Biochemist: The target is the HTH-type transcriptional repressor DhaR from Pseudomonadota: MLIIWFTLTNQDNRSYYKSVMMPKKQINKENLLAQGVQLLMQQGYHGTGLKEILDAVQIPKGSFYNYFASKESYAAEVIQYYIEPFIIQLDSHLQHPECDGLTALKNYFNELIVELEKANFKGGCLLGNLMGEIGDTSEICQKSLQLAIQRYQGLLAAGLKKAQKEGTIRTDKSADEMADLLVNMWQGALLRMKIEQTAEPLKQCCHDLLDDYFKV

The starting minibinder is: MPKISADEANKVVQKALELLAAEKDDEFVEYLQSLTPSQLYFVKEMFKARFGDSDDIEDLLEYIEELMQ

Here is the predicted structure of the unmutated complex.
Amino acid sequence: MLIIWFTLTNQDNRSYYKSVMMPKKQINKENLLAQGVQLLMQQGYHGTGLKEILDAVQIPKGSFYNYFASKESYAAEVIQYYIEPFIIQLDSHLQHPECDGLTALKNYFNELIVELEKANFKGGCLLGNLMGEIGDTSEICQKSLQLAIQRYQGLLAAGLKKAQKEGTIRTDKSADEMADLLVNMWQGALLRMKIEQTAEPLKQCCHDLLDDYFKV
Amino acid sequence: MPKISADEANKVVQKALELLAAEKDDEFVEYLQSLTPSQLYFVKEMFKARFGDSDDIEDLLEYIEELMQ
Repeated sequence: MLIIWFTLTNQDNRSYYKSVMMPKKQINKENLLAQGVQLLMQQGYHGTGLKEILDAVQIPKGSFYNYFASKESYAAEVIQYYIEPFIIQLDSHLQHPECDGLTALKNYFNELIVELEKANFKGGCLLGNLMGEIGDTSEICQKSLQLAIQRYQGLLAAGLKKAQKEGTIRTDKSADEMADLLVNMWQGALLRMKIEQTAEPLKQCCHDLLDDYFKV
Repeated sequence: MPKISADEANKVVQKALELLAAEKDDEFVEYLQSLTPSQLYFVKEMFKARFGDSDDIEDLLEYIEELMQ
């Protein structure tokens, strides 16, 4: 366990520390997962070795199996780690009290497009990359990819359901059906973006669905 | 109100985890203090999602919340 002291200032000219204890093994595991996102995005599953992963976080040789049963199990957990900040980002848009559901979804995807432009269209989406590389050759990763997609689709469906209740999108299709279409079309657009090196496939996806097909 | 990407959030959280793993407590605290409220929001939510069952995390989450204000 780690003990962390924090400096608190601006209270009656006082500075003091708080004590925090963090489990070292869990911190090391999370650091391995965070590095896995970078390595798997850059090199793919087959292009990334266990030695590279351990060297990147300065953890001793042979300790990988203290954290993960296999490279497949590691990649499966990296997939869940990867999607988490996208879940957080999407949820924060959907929870905005002054924004209707459709506008929240448009704002979310617009932020993604802006950031992909800033990244010069490199990397794309780790989920899409791994679905293509190992989605039908690794059962463990296949299940993790399914779960990650289901979590993301479920949150999109919640936003679309909210928009249906608000009367801003069509109600003759279920929110789940529309969310499925949005996920599938967005993943396809990300793949097109990588080879075309432009935001146009992403912008077209948002226009065709959020500005057209879904609208009343 | 996030004004950062999920990719930037990952890099910020990765840096925080690196400092914790290296036991660089002073650098970790200084790093958190340098972050914007949007960056701190993601660190808080990621730590909550990944460490939330630990009694030890509650003090850290409270500290991050105080920095956001």

Structural biologist: Every structure and outcome here comes from a structure prediction model, and none has been tested experimentally.

Biochemist: Glu66, in the binder's fourth helix, forms a salt bridge with target Lys18. Tell me whether E66Y affects binding.

Structural biologist: It seems to: predicted binding weakens, and no reliable pose emerges. Tyrosine cannot supply the charge for that bridge, which may be the reason. The starting design remains the parent sequence, our best so far.

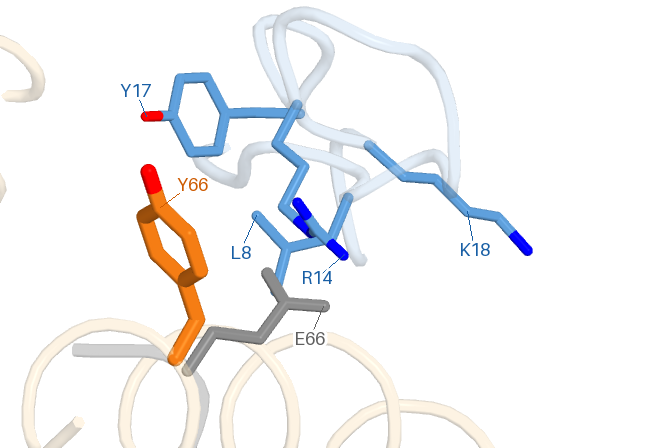
E66Y near target Leu8, Arg14, Tyr17 and Lys18, with the old side chain gray, the new one orange and target residues blue. Each close-up shows one of several predicted models, with close polar atoms joined by dashes; the text goes by what most predictions agree on, which may be fewer bonds.

Biochemist: Ala6, in the binder's first helix, rests on target Pro85 and Phe86. Verdict on A6P?

Structural biologist: Predicted to be beneficial, so it joins the parent sequence. Pro6 keeps both contacts and adds target Gln89, although binder Ala21 loses a backbone hydrogen bond to target Lys24. Proline is well tolerated at the start of a helix, and its ring probably covers more of this patch.

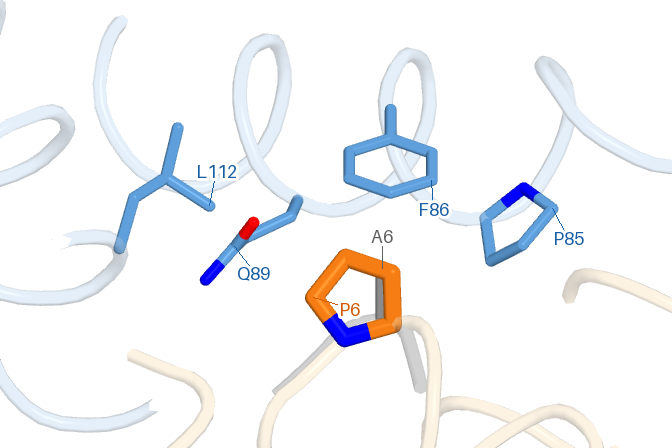
A6P with target Pro85, Phe86, Gln89 and Leu112.

Biochemist: Binder Leu20, in the first helix, touches target Ile27, while Tyr41, in the third, lies against target Ile88 and Ser92. Does L20I+Y41W enhance binding?

Structural biologist: No, it reduces predicted binding. Ile20 touches target Ile4 as well as Ile27, and Trp41 keeps the tyrosine's partners, so the contacts don't explain the decline.

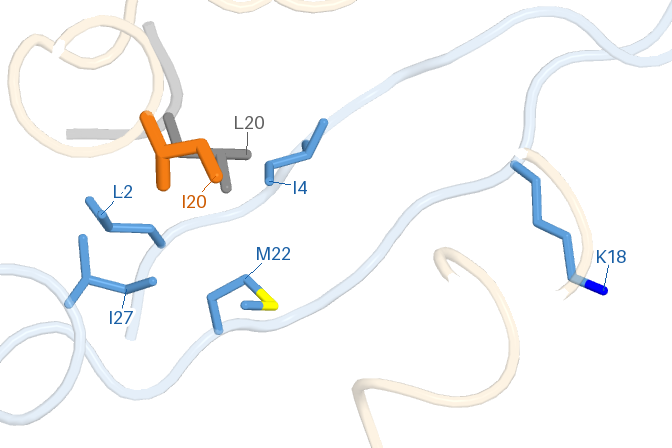
L20I with target Leu2, Ile4, Lys18, Met22 and Ile27.

Biochemist: In the binder's first helix, Gln14 touches target Ala34 and hydrogen bonds to Gln35, and Ala21 grazes the target around Asn31. Binder Tyr63 has no stable partner. How does binding shift, if at all, with Q14L+A21P+Y63E?

Structural biologist: It shifts downward in the prediction, leaving the pose uncertain. Leucine cannot make that hydrogen bond, and a proline late in a helix may distort it, but no single mutation can be blamed.

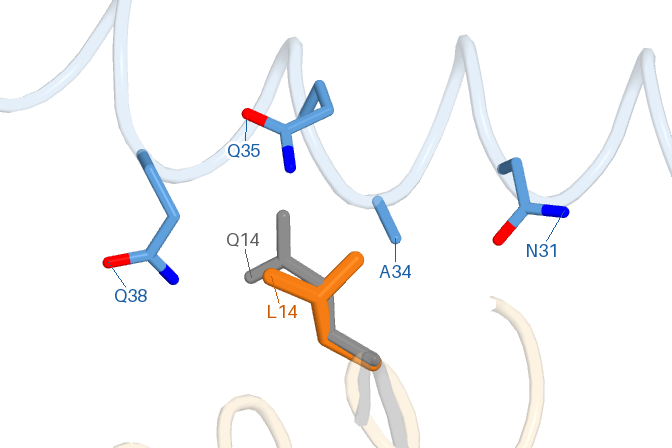
Q14L with target Asn31, Ala34, Gln35 and Gln38.

Biochemist: Glu45, in the binder's third helix, leans on target Ile88. Tell me whether E45I makes a difference.

Structural biologist: It seems to: predicted binding weakens sharply, with no trustworthy pose. A hydrophobic residue looks a natural partner for Ile88, so that contact alone doesn't account for the result.

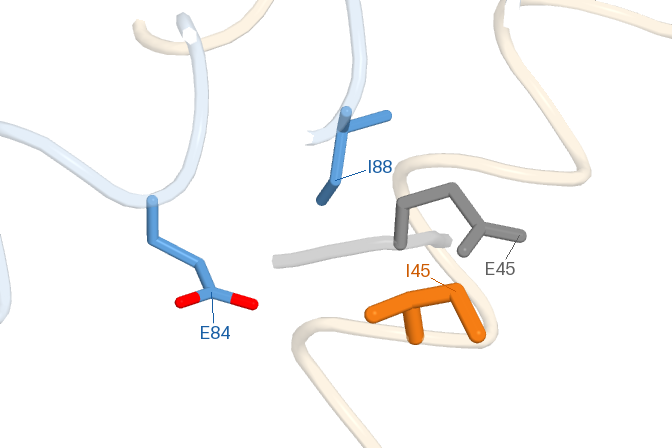
E45I with target Glu84 and Ile88.

Biochemist: E45D keeps the charge at that same position beside target Ile88. Verdict?

Structural biologist: Strongly detrimental in the model, again without a settled pose. Neither hydrophobicity nor charge alone suffices. Both replacements are shorter and branch nearer the backbone, so glutamate's reach and good fit in a helix may be what matters.

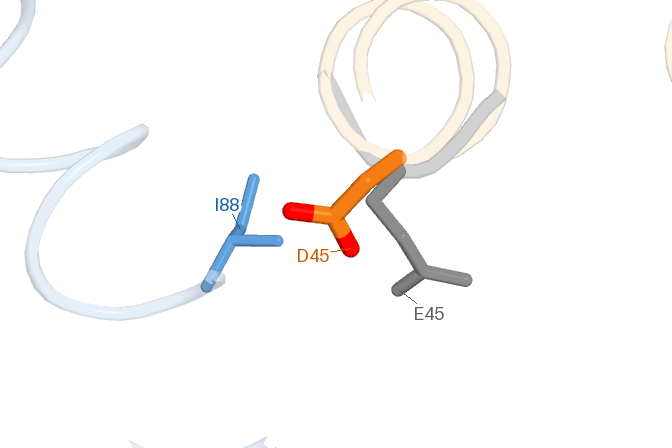
E45D laid onto the earlier design's pose, with target Ile88.

Biochemist: The binder's Met1 touches target His93 and His96, Asp25 in its second helix has no lasting contact, and Phe42 in its third covers target Pro85, Ile88 and Gln89. Does M1S+D25N+F42M enhance binding?

Structural biologist: Yes, it enhances predicted binding, and all three enter the parent sequence. Ser1 has no regular partner, Asn25 touches target Ile4 and hydrogen bonds to the backbone of target Trp5, and Met42 keeps Pro85 and Ile88.

Elsewhere, binder Lys3 meets target Glu111, binder Asp59 meets target Lys18, and binder Ile4 makes a backbone hydrogen bond to target Gln89, while binder Pro2 and Tyr41 lose their contacts. An amide suits an exposed strand backbone, so Asn25 may help, but its share isn't isolated.

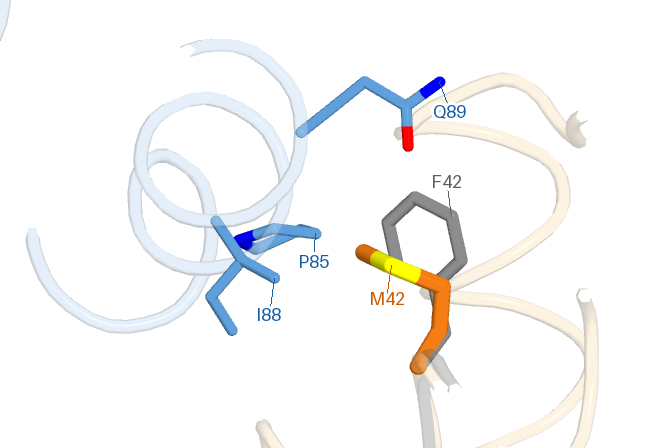
F42M with target Pro85, Ile88 and Gln89.

Biochemist: Arg50, in the binder's third helix, forms a salt bridge with target Glu30, lies against Tyr81 and makes a backbone hydrogen bond to Gln26. Can you tell me how binding shifts with R50L?

Structural biologist: It shifts far downward in the prediction, and the binder can't be placed with confidence. Leucine lacks arginine's length and charge, which probably leaves target Glu30 without a partner.

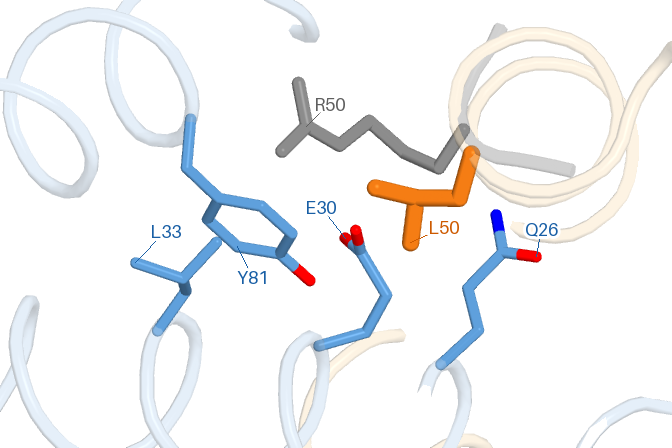
R50L laid onto the earlier design's pose, with target Gln26, Glu30, Leu33 and Tyr81.

Biochemist: Binder Ser5, in the opening loop, touches target Glu115, and Pro6 now sits on target Pro85, Phe86, Gln89 and Leu112. Binder Glu66 now contacts target Leu8 and hydrogen bonds to the backbone of Thr9. Tell me whether S5R+P6E+E66G affects binding.

Structural biologist: It seems to: modelled binding weakens. Arg5 still touches Glu115, but Glu6 keeps only Phe86, and Gly66 lets go of the target. Binder Tyr41 and Leu60 pick up target Ile88 and Val20, respectively. A charge on a largely nonpolar patch and the missing side chain at 66 are both plausible causes.

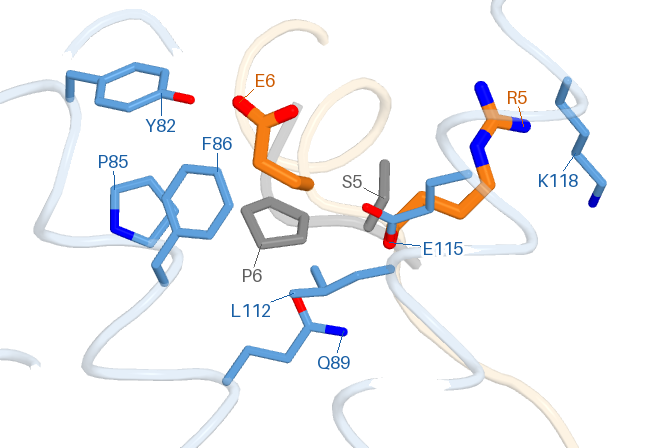
P6E and S5R with target residues including Pro85, Phe86, Gln89, Leu112 and Glu115.

Biochemist: Glu23, in the loop after the binder's first helix, touches target Leu2 and forms a salt bridge with Lys24. Verdict on E23K?

Structural biologist: Predicted to be highly detrimental, with no dependable pose. Reversing the charge likely turns attraction to target Lys24 into repulsion.

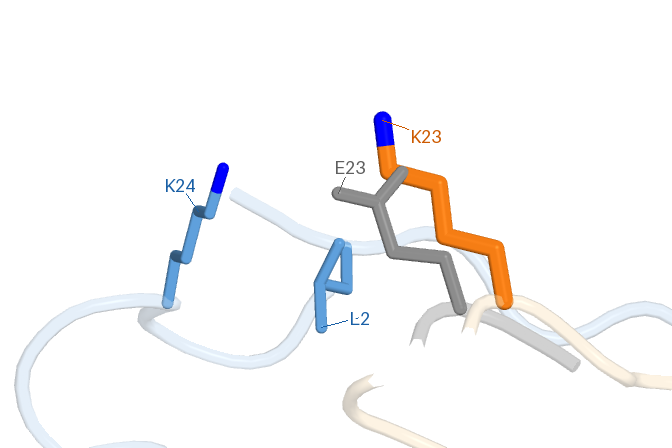
E23K with target Leu2 and Lys24.

Biochemist: Binder Ala9 brushes target Pro85. Phe51, in the binder's third helix, nestles among target Met22, Gln26, Ile27 and Glu30, and Asp56, in its fourth, touches target Val20. Does A9V+F51V+D56P enhance binding?

Structural biologist: No, it greatly reduces predicted binding, and the pose is unresolved. Valine probably can't fill the space of the phenyl ring, though the other two mutations may contribute.

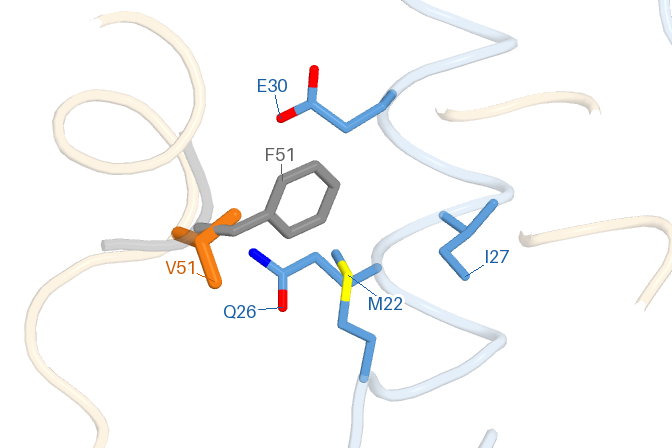
F51V with target Met22, Gln26, Ile27 and Glu30.

Biochemist: Take binder Phe51 in that same site, Tyr63, now against target Phe6 and Leu8, and Glu66, beside target Leu8 and Thr9. How does binding shift with F51Q+Y63H+E66Y?

Structural biologist: Steeply downward, the model predicts, with no convincing pose. Both Phe51 replacements are consistent with a need for a large hydrophobic group, but neither comes alone, and E66Y is already unfavorable by itself in the starting design.

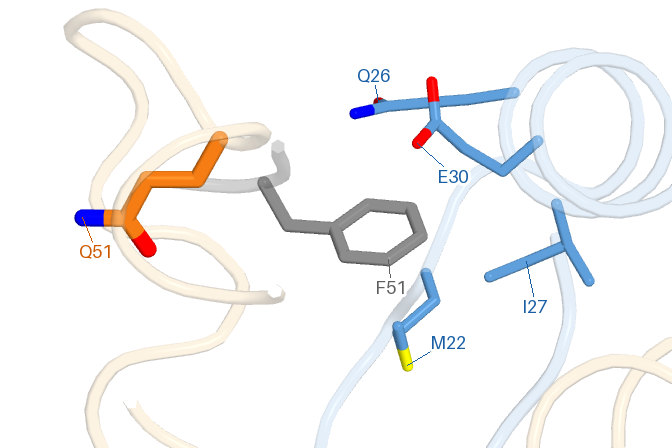
F51Q with target Met22, Gln26, Ile27 and Glu30.

Biochemist: Phe28, in the binder's second helix, rests on target Ile4. Tell me whether F28L changes binding.

Structural biologist: It seems to: predicted binding falls a long way, and the placement becomes unreliable. Leucine is hydrophobic too, so the ring's size or flat shape probably matters, either against Ile4 or within the binder's own core.

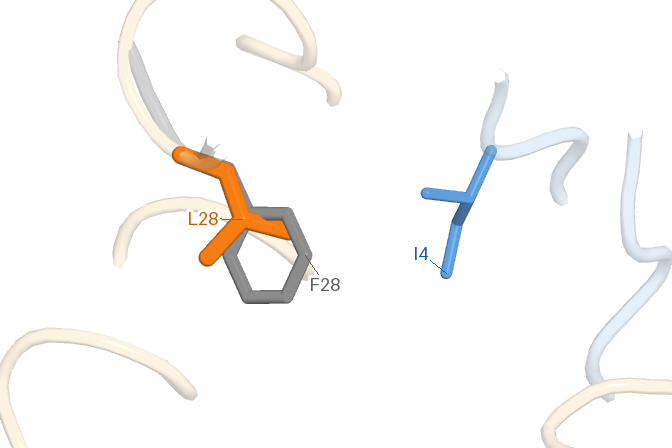
F28L laid onto the earlier design's pose, with target Ile4.

Biochemist: Binder Lys3 touches target Glu111, binder Glu45 leans on target Ile88, and binder Ile57 only skims target Val20 and Met22. Verdict on K3R+E45D+I57Y?

Structural biologist: Severely detrimental in the prediction, with no clear pose. E45D alone causes a large drop in an earlier parent sequence and could explain this one, so we learn little about the other two.

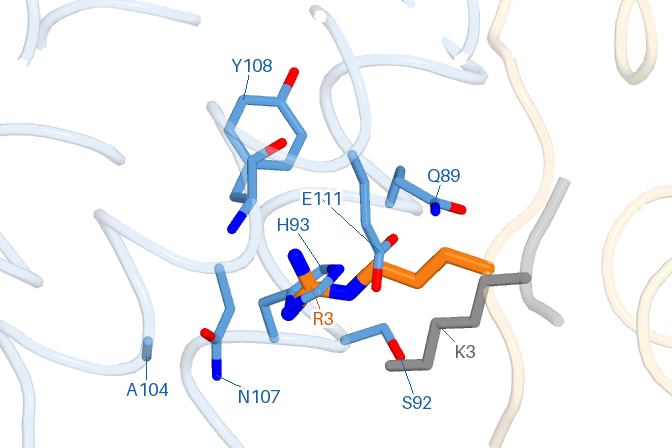
K3R laid onto the earlier design's pose, with target residues including Gln89, Ser92, Tyr108 and Glu111.

Biochemist: Val29, in the binder's second helix, just grazes target Trp5, and Asp59, in its fourth, forms a salt bridge with target Lys18. Does V29I+D59E enhance binding?

Structural biologist: Yes, it greatly enhances predicted binding, and both mutations are kept. Ile29 reaches target Phe6. Glu59 gives up the bridge and only brushes target Phe6, Lys18, Ser19 and Val20. Binder Leu60 loses target Phe6, and binder Glu66 loses its hydrogen bond to target Thr9. Isoleucine's extra carbon may improve packing on the aromatic ring, but the mutations aren't separated, and the contacts hardly explain so large a gain.

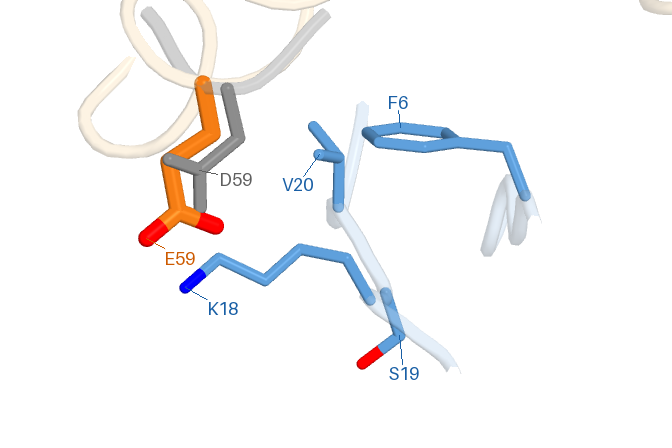
D59E with target Phe6, Lys18, Ser19 and Val20.

Biochemist: Which design is best overall?

Structural biologist: The one carrying M1S+A6P+D25N+V29I+F42M+D59E, which has a confidently modelled interface and is predicted to bind far better than the start: SPKISPDEANKVVQKALELLAAEKNDEFIEYLQSLTPSQLYMVKEMFKARFGDSDDIEELLEYIEELMQ

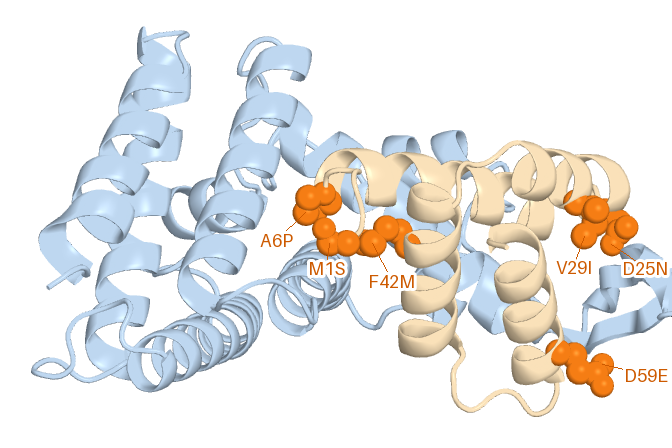
The whole final complex, with the target pale blue, the binder pale orange and side chains that differ from the start as orange spheres.

Biochemist: What does this target want from a binder?

Structural biologist: The predictions favor nonpolar packing on two regions, supported by matched charges. On the target helix bearing Pro85 and Ile88, they favor the binder's compact Pro6, flexible Met42 and Met46, and long Glu45. On the target's strands, they favor aromatic Phe28 against Ile4, Ile29 and Tyr63 against Phe6, and bulky Phe51 between Met22 and Ile27.

The binder's positive Arg50 pairs with target Glu30 and its negative Glu23 with target Lys24, while its amides Gln14 and Asn25 hydrogen bond to target Gln35 and the Trp5 backbone. Single mutations support the choices at binder positions 6, 23, 28, 45 and 50; the rest depend on combined trials or modelled contacts.

The predictions argue against removing or reversing those paired charges, shortening Glu45, shrinking Phe28 and probably Phe51, or putting tyrosine at binder position 66. Even a conservative swap can carry a large predicted cost here.